# Nanobody design against a bacterial DUSAM domain-containing protein

Target, a bacterial DUSAM domain-containing protein: MPEHRTWHEIRELNRRVTDLGEPLVLTDENRALLTNTASEVAITPREVTQALQDDVSAAALLKEIAKRIRVGSRRLSRAITEAIKHQEAGDLDAARAPFLELLNVEVVPFYRELAQVQLDALDEP

Starting nanobody, numbered sequentially along the chain: QLQLVESGGGLVQAGGSMRLSCAASRNIFDFYMGWHRQAPGKQRELVAKIFGGATDYADSVKGRFTISRDNTKNTVYLQMNSLKVEDTAVYYCAALDIFDGDLYWGQGTQVTVSS

Predicted complex (target, then binder):
Amino acid sequence: MPEHRTWHEIRELNRRVTDLGEPLVLTDENRALLTNTASEVAITPREVTQALQDDVSAAALLKEIAKRIRVGSRRLSRAITEAIKHQEAGDLDAARAPFLELLNVEVVPFYRELAQVQLDALDEP
Amino acid sequence: QLQLVESGGGLVQAGGSMRLSCAASRNIFDFYMGWHRQAPGKQRELVAKIFGGATDYADSVKGRFTISRDNTKNTVYLQMNSLKVEDTAVYYCAALDIFDGDLYWGQGTQVTVSS
Repeated sequence: MPEHRTWHEIRELNRRVTDLGEPLVLTDENRALLTNTASEVAITPREVTQALQDDVSAAALLKEIAKRIRVGSRRLSRAITEAIKHQEAGDLDAARAPFLELLNVEVVPFYRELAQVQLDALDEP
Repeated sequence: QLQLVESGGGLVQAGGSMRLSCAASRNIFDFYMGWHRQAPGKQRELVAKIFGGATDYADSVKGRFTISRDNTKNTVYLQMNSLKVEDTAVYYCAALDIFDGDLYWGQGTQVTVSS
């Protein structure tokens, strides 16, 4: 398995704050959750420090973290779906293209790693 | 939210073959699926994993074990050939959800290889 990433808590917090309108409370626990998860989705420590200065920017940070996870997972899922169609058609160059395009735009290391695993598998004899 | 149920374990003679199944309670397309095993007194170790078109195996099982899946049946398989006494363990199915990073485990199935 690739190293386990547990983003359940951050996504649950985002649902409560963004979708359900609950206030974001910057407890020590929530500050740590935001800080640690932000680093996993390629948000810099400087951006985090700036965002945590008030509740509005902290909620925006939470939303951005959740967005990167949502967009990244969906991008990867679509890339795999497209690649399978090309593999079934026998066109391996076309099967590689969705993952190469993903790597041009994806910043989240977890999703980049998973895409690279797919590319490596397509290149194995 | 995802339930995994292993089956197919049991007693087998060394040199024999066995196929394990892992039935998932829903679609597994967006899950990184794997088999792990834990022998008595040992740490749980990865045996095989599959995601998209990619598979990978522990060195100790390469050439003998094959992981596969059938997305239409929400099932992952582990075909184990040329079994050795050291393959004796409880085998666990695992699923990593790429959307939220949650990791799910089955209850395990015992594989016992006798000499």

All structures and binding effects described here were predicted, and none were measured.

## 1. F51L

The binder's F51, in CDR2, lay against target L76, I80 and L114, with a backbone hydrogen bond to Q118. Checked in silico, F51L looked like an upgrade and became the incumbent. Leucine kept all those contacts except L76, while binder G53 lost its bond to target Q118. The contacts alone did not explain the gain, though leucine may fit this hydrophobic patch more easily.

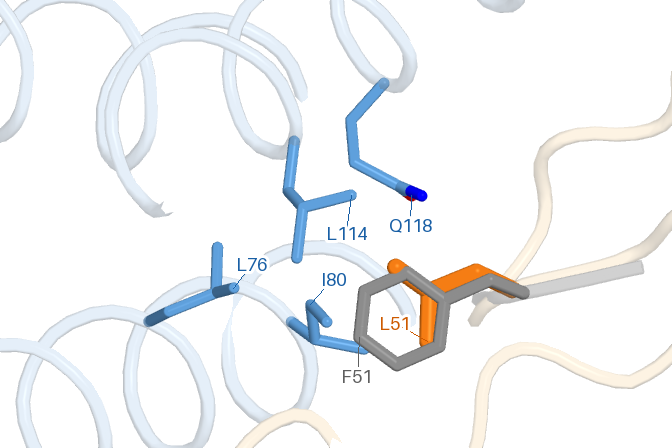
F51L, with the old side chain gray, the new one orange, and target L76, I80, L114 and Q118 blue. The close-ups each come from a single predicted structure, whose polar contacts are dashed; the text goes by what most predictions agree on, which may be fewer bonds.

## 2. G101E and D102P

In CDR3, G101 grazed target H4, R5 and T6, and D102 hydrogen-bonded to T6. Computationally, the variant bound far less favorably than the incumbent. No reliable pose emerged. Proline may have distorted the loop, or glutamate may have been poorly placed.

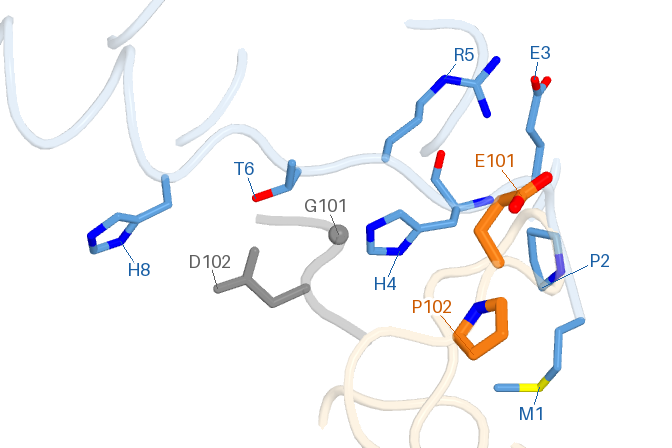
G101E and D102P laid onto the incumbent's pose, near target H4, R5 and T6.

## 3. L51N and A94K

L51 rested on target I80 and L114, while A94 in CDR3 brushed target M1. With both swaps introduced, predicted affinity fell sharply. N51 kept only its backbone bond to target Q118, K94 found no stable partner, and binder F29 left target I80 and I84. Lost hydrophobic packing probably contributed.

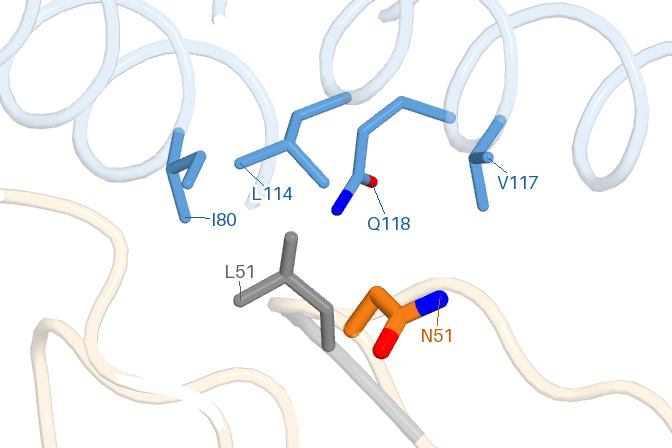
L51N beside target I80, L114 and Q118.

## 4. G52A and A54S

In CDR2, G52 skimmed target I80, I84 and Q118, and A54 leaned on Q118. Modelled affinity worsened greatly with this pair. The binder could not be placed reliably, perhaps because the turn needs glycine's flexibility, though neither swap was tested alone.

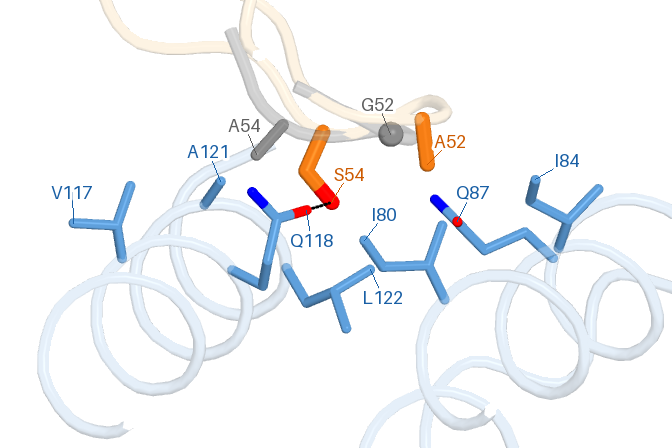
G52A and A54S near target I80, I84, V117 and Q118.

## 5. Y32W and L103T

Y32 in CDR1 contacted target M1, P2 and L114, and L103 in CDR3 touched target H4. In silico, the pair looked like a wash and was not kept. Tryptophan covered the same residues as tyrosine, while T103 made no lasting contact, suggesting that the packing at 103 was dispensable.

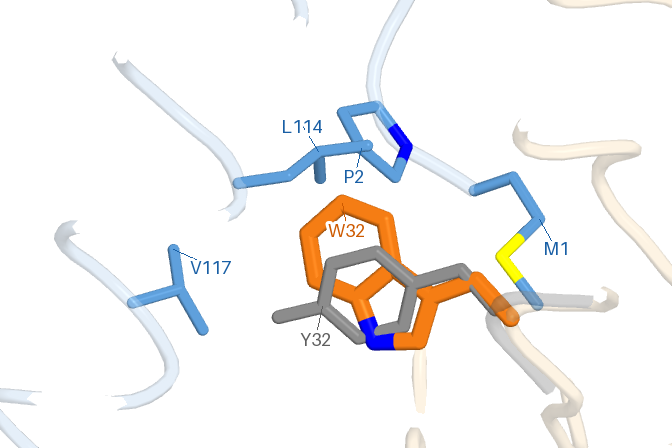
Y32W against target M1, P2 and L114.

## 6. L51H

This swap replaced the leucine lying on target I80 and L114. The variant was computed to bind much worse than the incumbent. Histidine added a hydrogen bond to target Q118 but lost L114, and binder F29 lost target I80. The extra polar bond apparently could not replace nonpolar packing.

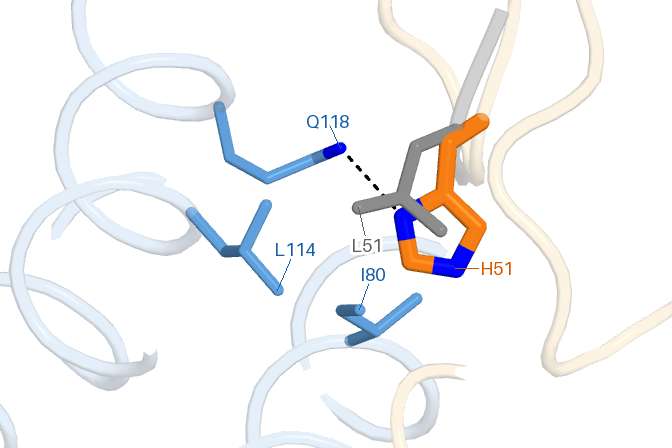
L51H among target I80, L114 and Q118.

## 7. K49I and D102L

K49 in CDR2 had no stable target contact, whereas D102 hydrogen-bonded to target T6. With the two swaps in place, predicted affinity dropped steeply. There was no dependable pose to inspect. Leucine's side chain cannot form that bond, but a structural role for K49 was also possible.

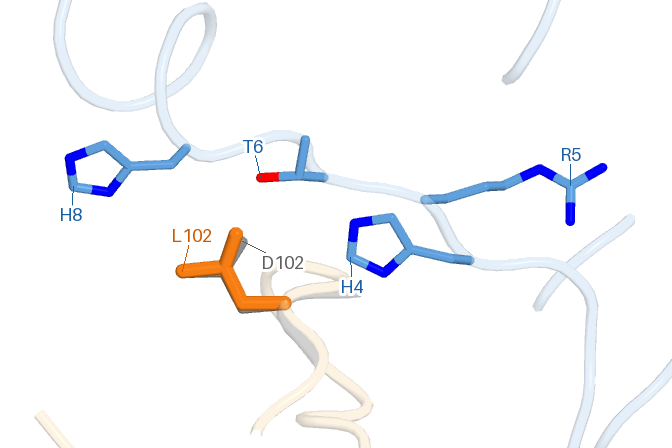
D102L laid onto the incumbent's pose, near target T6 and H8.

## 8. L51Y and L96F

L51 sat against target I80 and L114, and L96 in CDR3 against target P2 and F110. Expected affinity worsened. F96 kept its partners, Y51 traded target L114 for L76, and binder I98 lost both of those residues. The larger rings may have displaced neighboring packing.

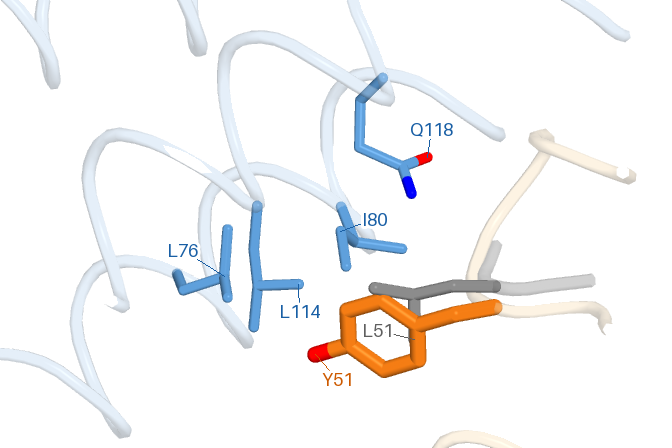
L51Y with target L76, I80, L114 and Q118.

## 9. G53L and F99L

G53 in CDR2 only just reached target Q87 and Q118. The binder's F99, in CDR3, touched target S73 and made a backbone hydrogen bond to Y111. The pair looked like an upgrade in silico and became the incumbent. L53 now met target A83, I84, F99 and L122, with a backbone bond to Q118, while L99 added contact with target R11. Filling the hydrophobic patch beside 53 was a plausible reason, although the swaps were not separated.

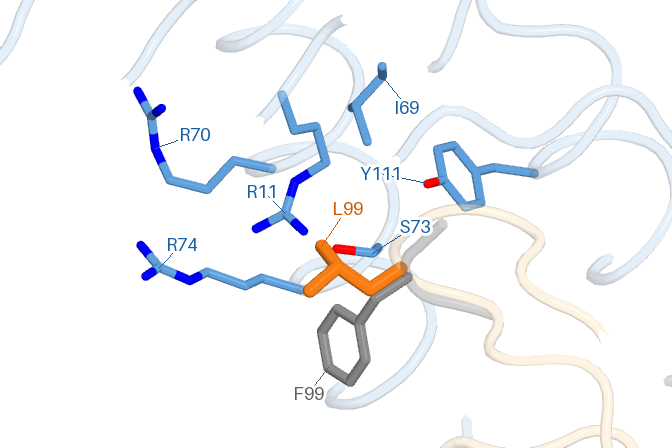
Binder F99L near target R11, S73 and Y111.

## 10. A54V and D100T

A54 touched target V117 and Q118. D100 in CDR3 paired with the backbone of target W7 and formed a salt bridge with R11. Computationally, the variant bound far less well than the incumbent. V54 kept its contacts and T100 kept the backbone pairing, but the salt bridge vanished and binder L53 left target A83. Either the lost charge or crowding at 54 could have been responsible.

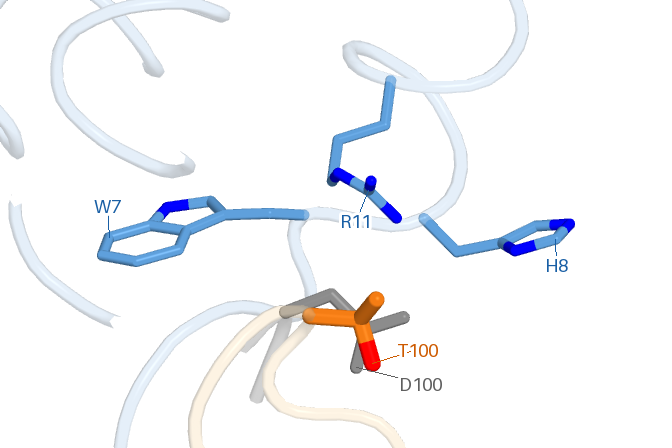
D100T beside target W7, H8 and R11.

## 11. L51E

L51 still spanned target I80 and L114. With glutamate introduced, predicted affinity fell heavily. Both contacts disappeared, leaving its backbone bond to target Q118. A carboxylate is probably costly to bury against these nonpolar side chains.

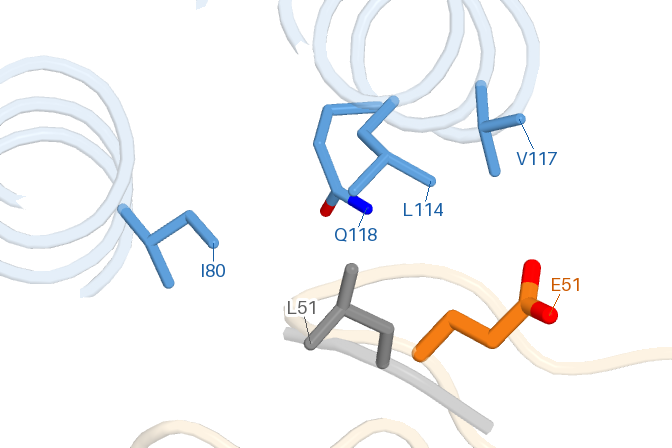
L51E near target I80, L114 and Q118.

## 12. G52D and L53V

G52 lightly touched target I80 and Q118, and L53 covered target A83, I84, F99 and L122. Modelled affinity worsened severely. No trustworthy pose was found. As in variant 4, losing glycine may have strained the turn, though branched valine could also have interfered.

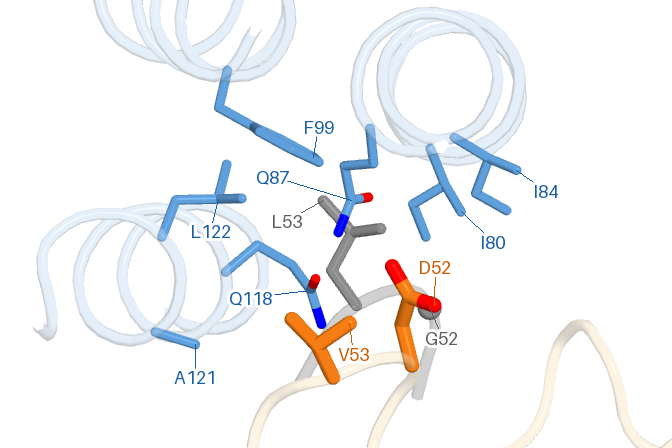
G52D and L53V near target I80, I84, Q118 and L122.

## 13. D30I and L51R

D30 in CDR1 hydrogen-bonded to target S77, and L51 lay on target I80 and L114. Checked in silico, the pair looked like a major downgrade. I30 scarcely reached target S77, and R51 kept only its backbone bond. The lost packing resembled that of L51E, suggesting that neither charge suits 51.

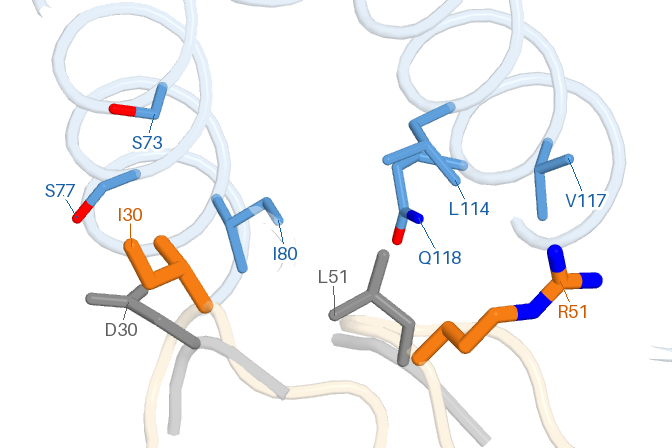
D30I and L51R with target S77, I80 and L114.

## 14. L99Y

L99 contacted target R11 and S73, with a backbone bond to Y111. The variant was computed to bind comparably to the incumbent, which stayed. Tyrosine added a hydrogen bond to target R11 and packing against I69 and R70, but these extra contacts brought no evident benefit.

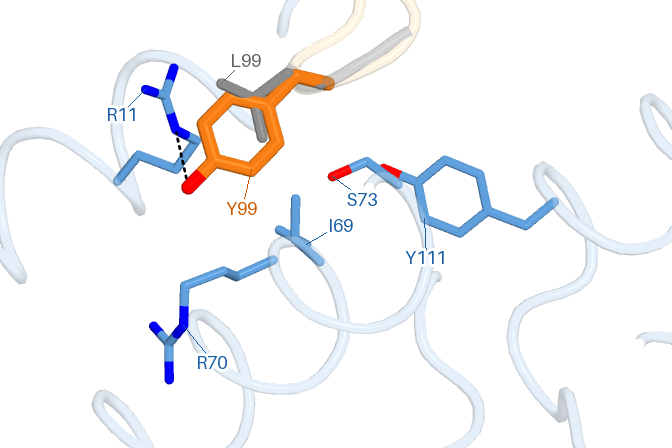
L99Y among target R11, I69, R70 and S73.

## 15. L51M and L99D

L51 touched target I80 and L114, and L99 touched target R11 and S73. With both replaced, predicted affinity fell. M51 lost its packing, as did binder I98 against target L76 and L114, while D99 exchanged packing for hydrogen bonds. Hydrophobicity alone may be insufficient at 51, though aspartate could have shared the cost.

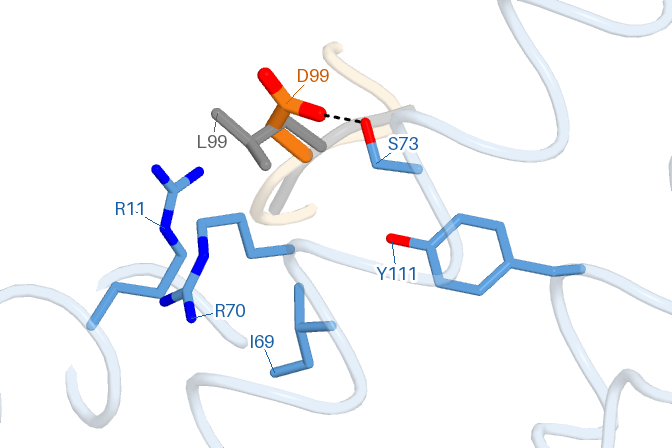
L99D near target R11, S73 and Y111.

## 16. L99E and G101R

L99 rested on target R11 and S73, while G101 made only glancing contact with target H4 and T6. Expected affinity improved greatly, and the variant became the incumbent. E99 formed a salt bridge with target R11. R101 lay against target H4, W7 and F110, bonded to the R5 backbone and formed a salt bridge with E40. Binder D100 and D102 also gained bonds to target H8. Complementary charges and a better-filled interface probably drove the gain.

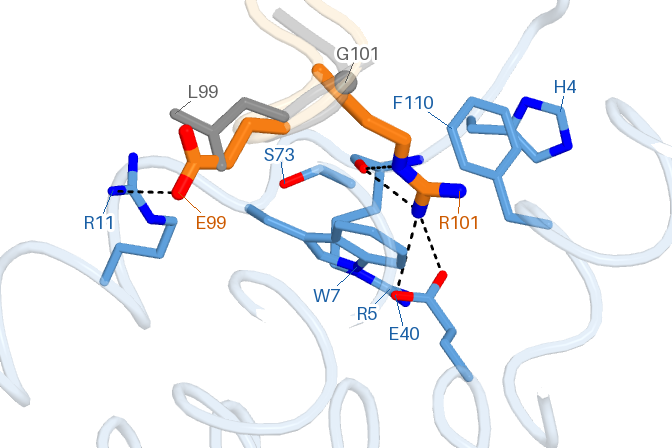
L99E and G101R with target W7, R11, E40 and F110.

## 17. E99T and D102T

E99 held a salt bridge to target R11, and D102 hydrogen-bonded to target T6 and H8. In silico, this looked like a wash, so the incumbent remained. T99 traded the bridge for a hydrogen bond to target S73, and T102 kept only faint contact. Neither acid seemed essential.

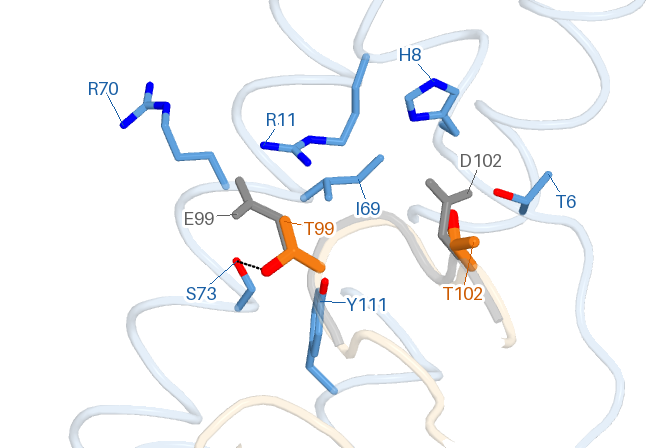
E99T and D102T near target T6, H8, R11 and S73.

## 18. D30L and E99L

D30 bonded to target S77, and E99 paired with target R11. Computationally, the variant bound about as well as the incumbent and was not adopted. Both leucines packed against the former polar partners. This tolerance of L99 suggested that G101R supplied most of the gain in variant 16, although D30L blurred the comparison.

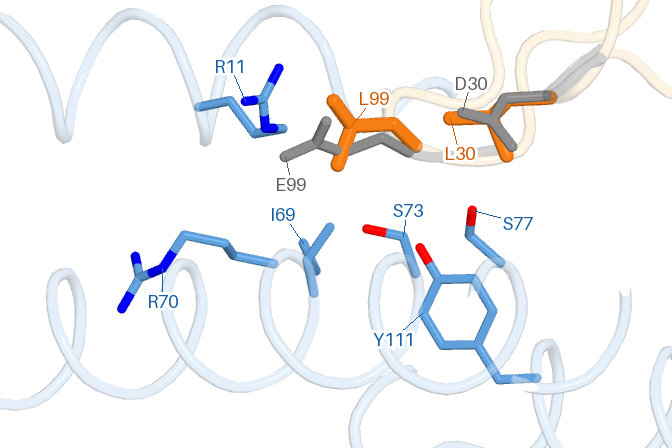
D30L and E99L beside target R11, S73 and S77.

## 19. L53T and D102T

L53 contacted target A83, I84 and L122, and D102 bonded to target T6 and H8. With both threonines introduced, predicted affinity held steady, and the incumbent stayed. T53 lost target I84 but gained Q87 and another hydrogen bond to Q118. T102 kept its bond to target T6, while binder D100 added bonds to target H8. The new polar contacts may have offset the losses.

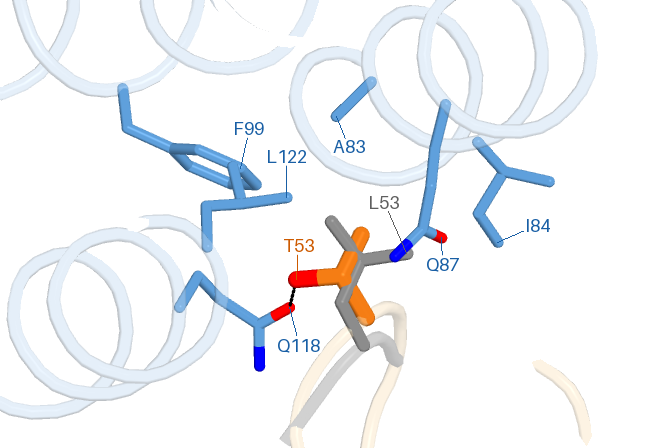
L53T among target A83, Q87, Q118 and L122.

## The final design

The best design was variant 16, which carried F51L, G53L, F99E (by way of leucine) and G101R. It was predicted to bind far better than the starting nanobody, with a confidently modelled interface.

Final sequence: QLQLVESGGGLVQAGGSMRLSCAASRNIFDFYMGWHRQAPGKQRELVAKILGLATDYADSVKGRFTISRDNTKNTVYLQMNSLKVEDTAVYYCAALDIEDRDLYWGQGTQVTVSS

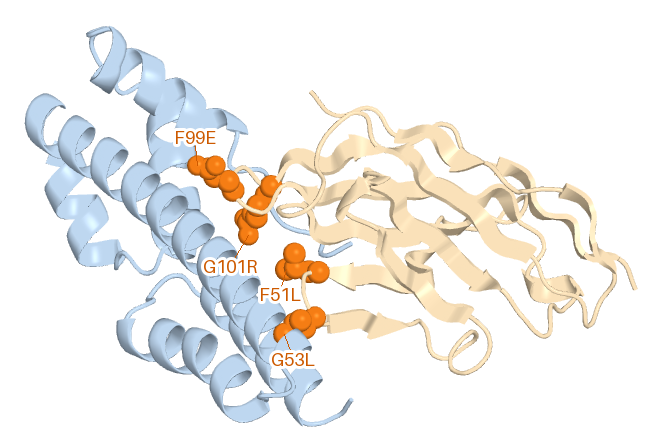
The final complex, with the target pale blue, the binder pale orange and the side chains changed from the start as orange spheres.

## What this target wants

In CDR2, the predictions favored leucine at 51, against target I80 and L114. Every variant with a polar, charged, aromatic or methionine side chain there fared worse. At 53, leucine or threonine suited the patch around target A83 and L122.

In CDR3, they favored arginine at 101, reaching target E40 and the nearby aromatic rings, and aspartate at 100, paired with target R11. Binder position 99 accepted leucine, tyrosine, glutamate or threonine, and 102 accepted aspartate or threonine, both able to hydrogen-bond. In CDR1, 30 tolerated leucine and 32 tolerated tryptophan.

The predictions argued against replacing the binder's G52, A54 or D100, and against glutamate at 101 or proline or leucine at 102. Those warnings came from paired swaps, so they were less certain than the preference at 51.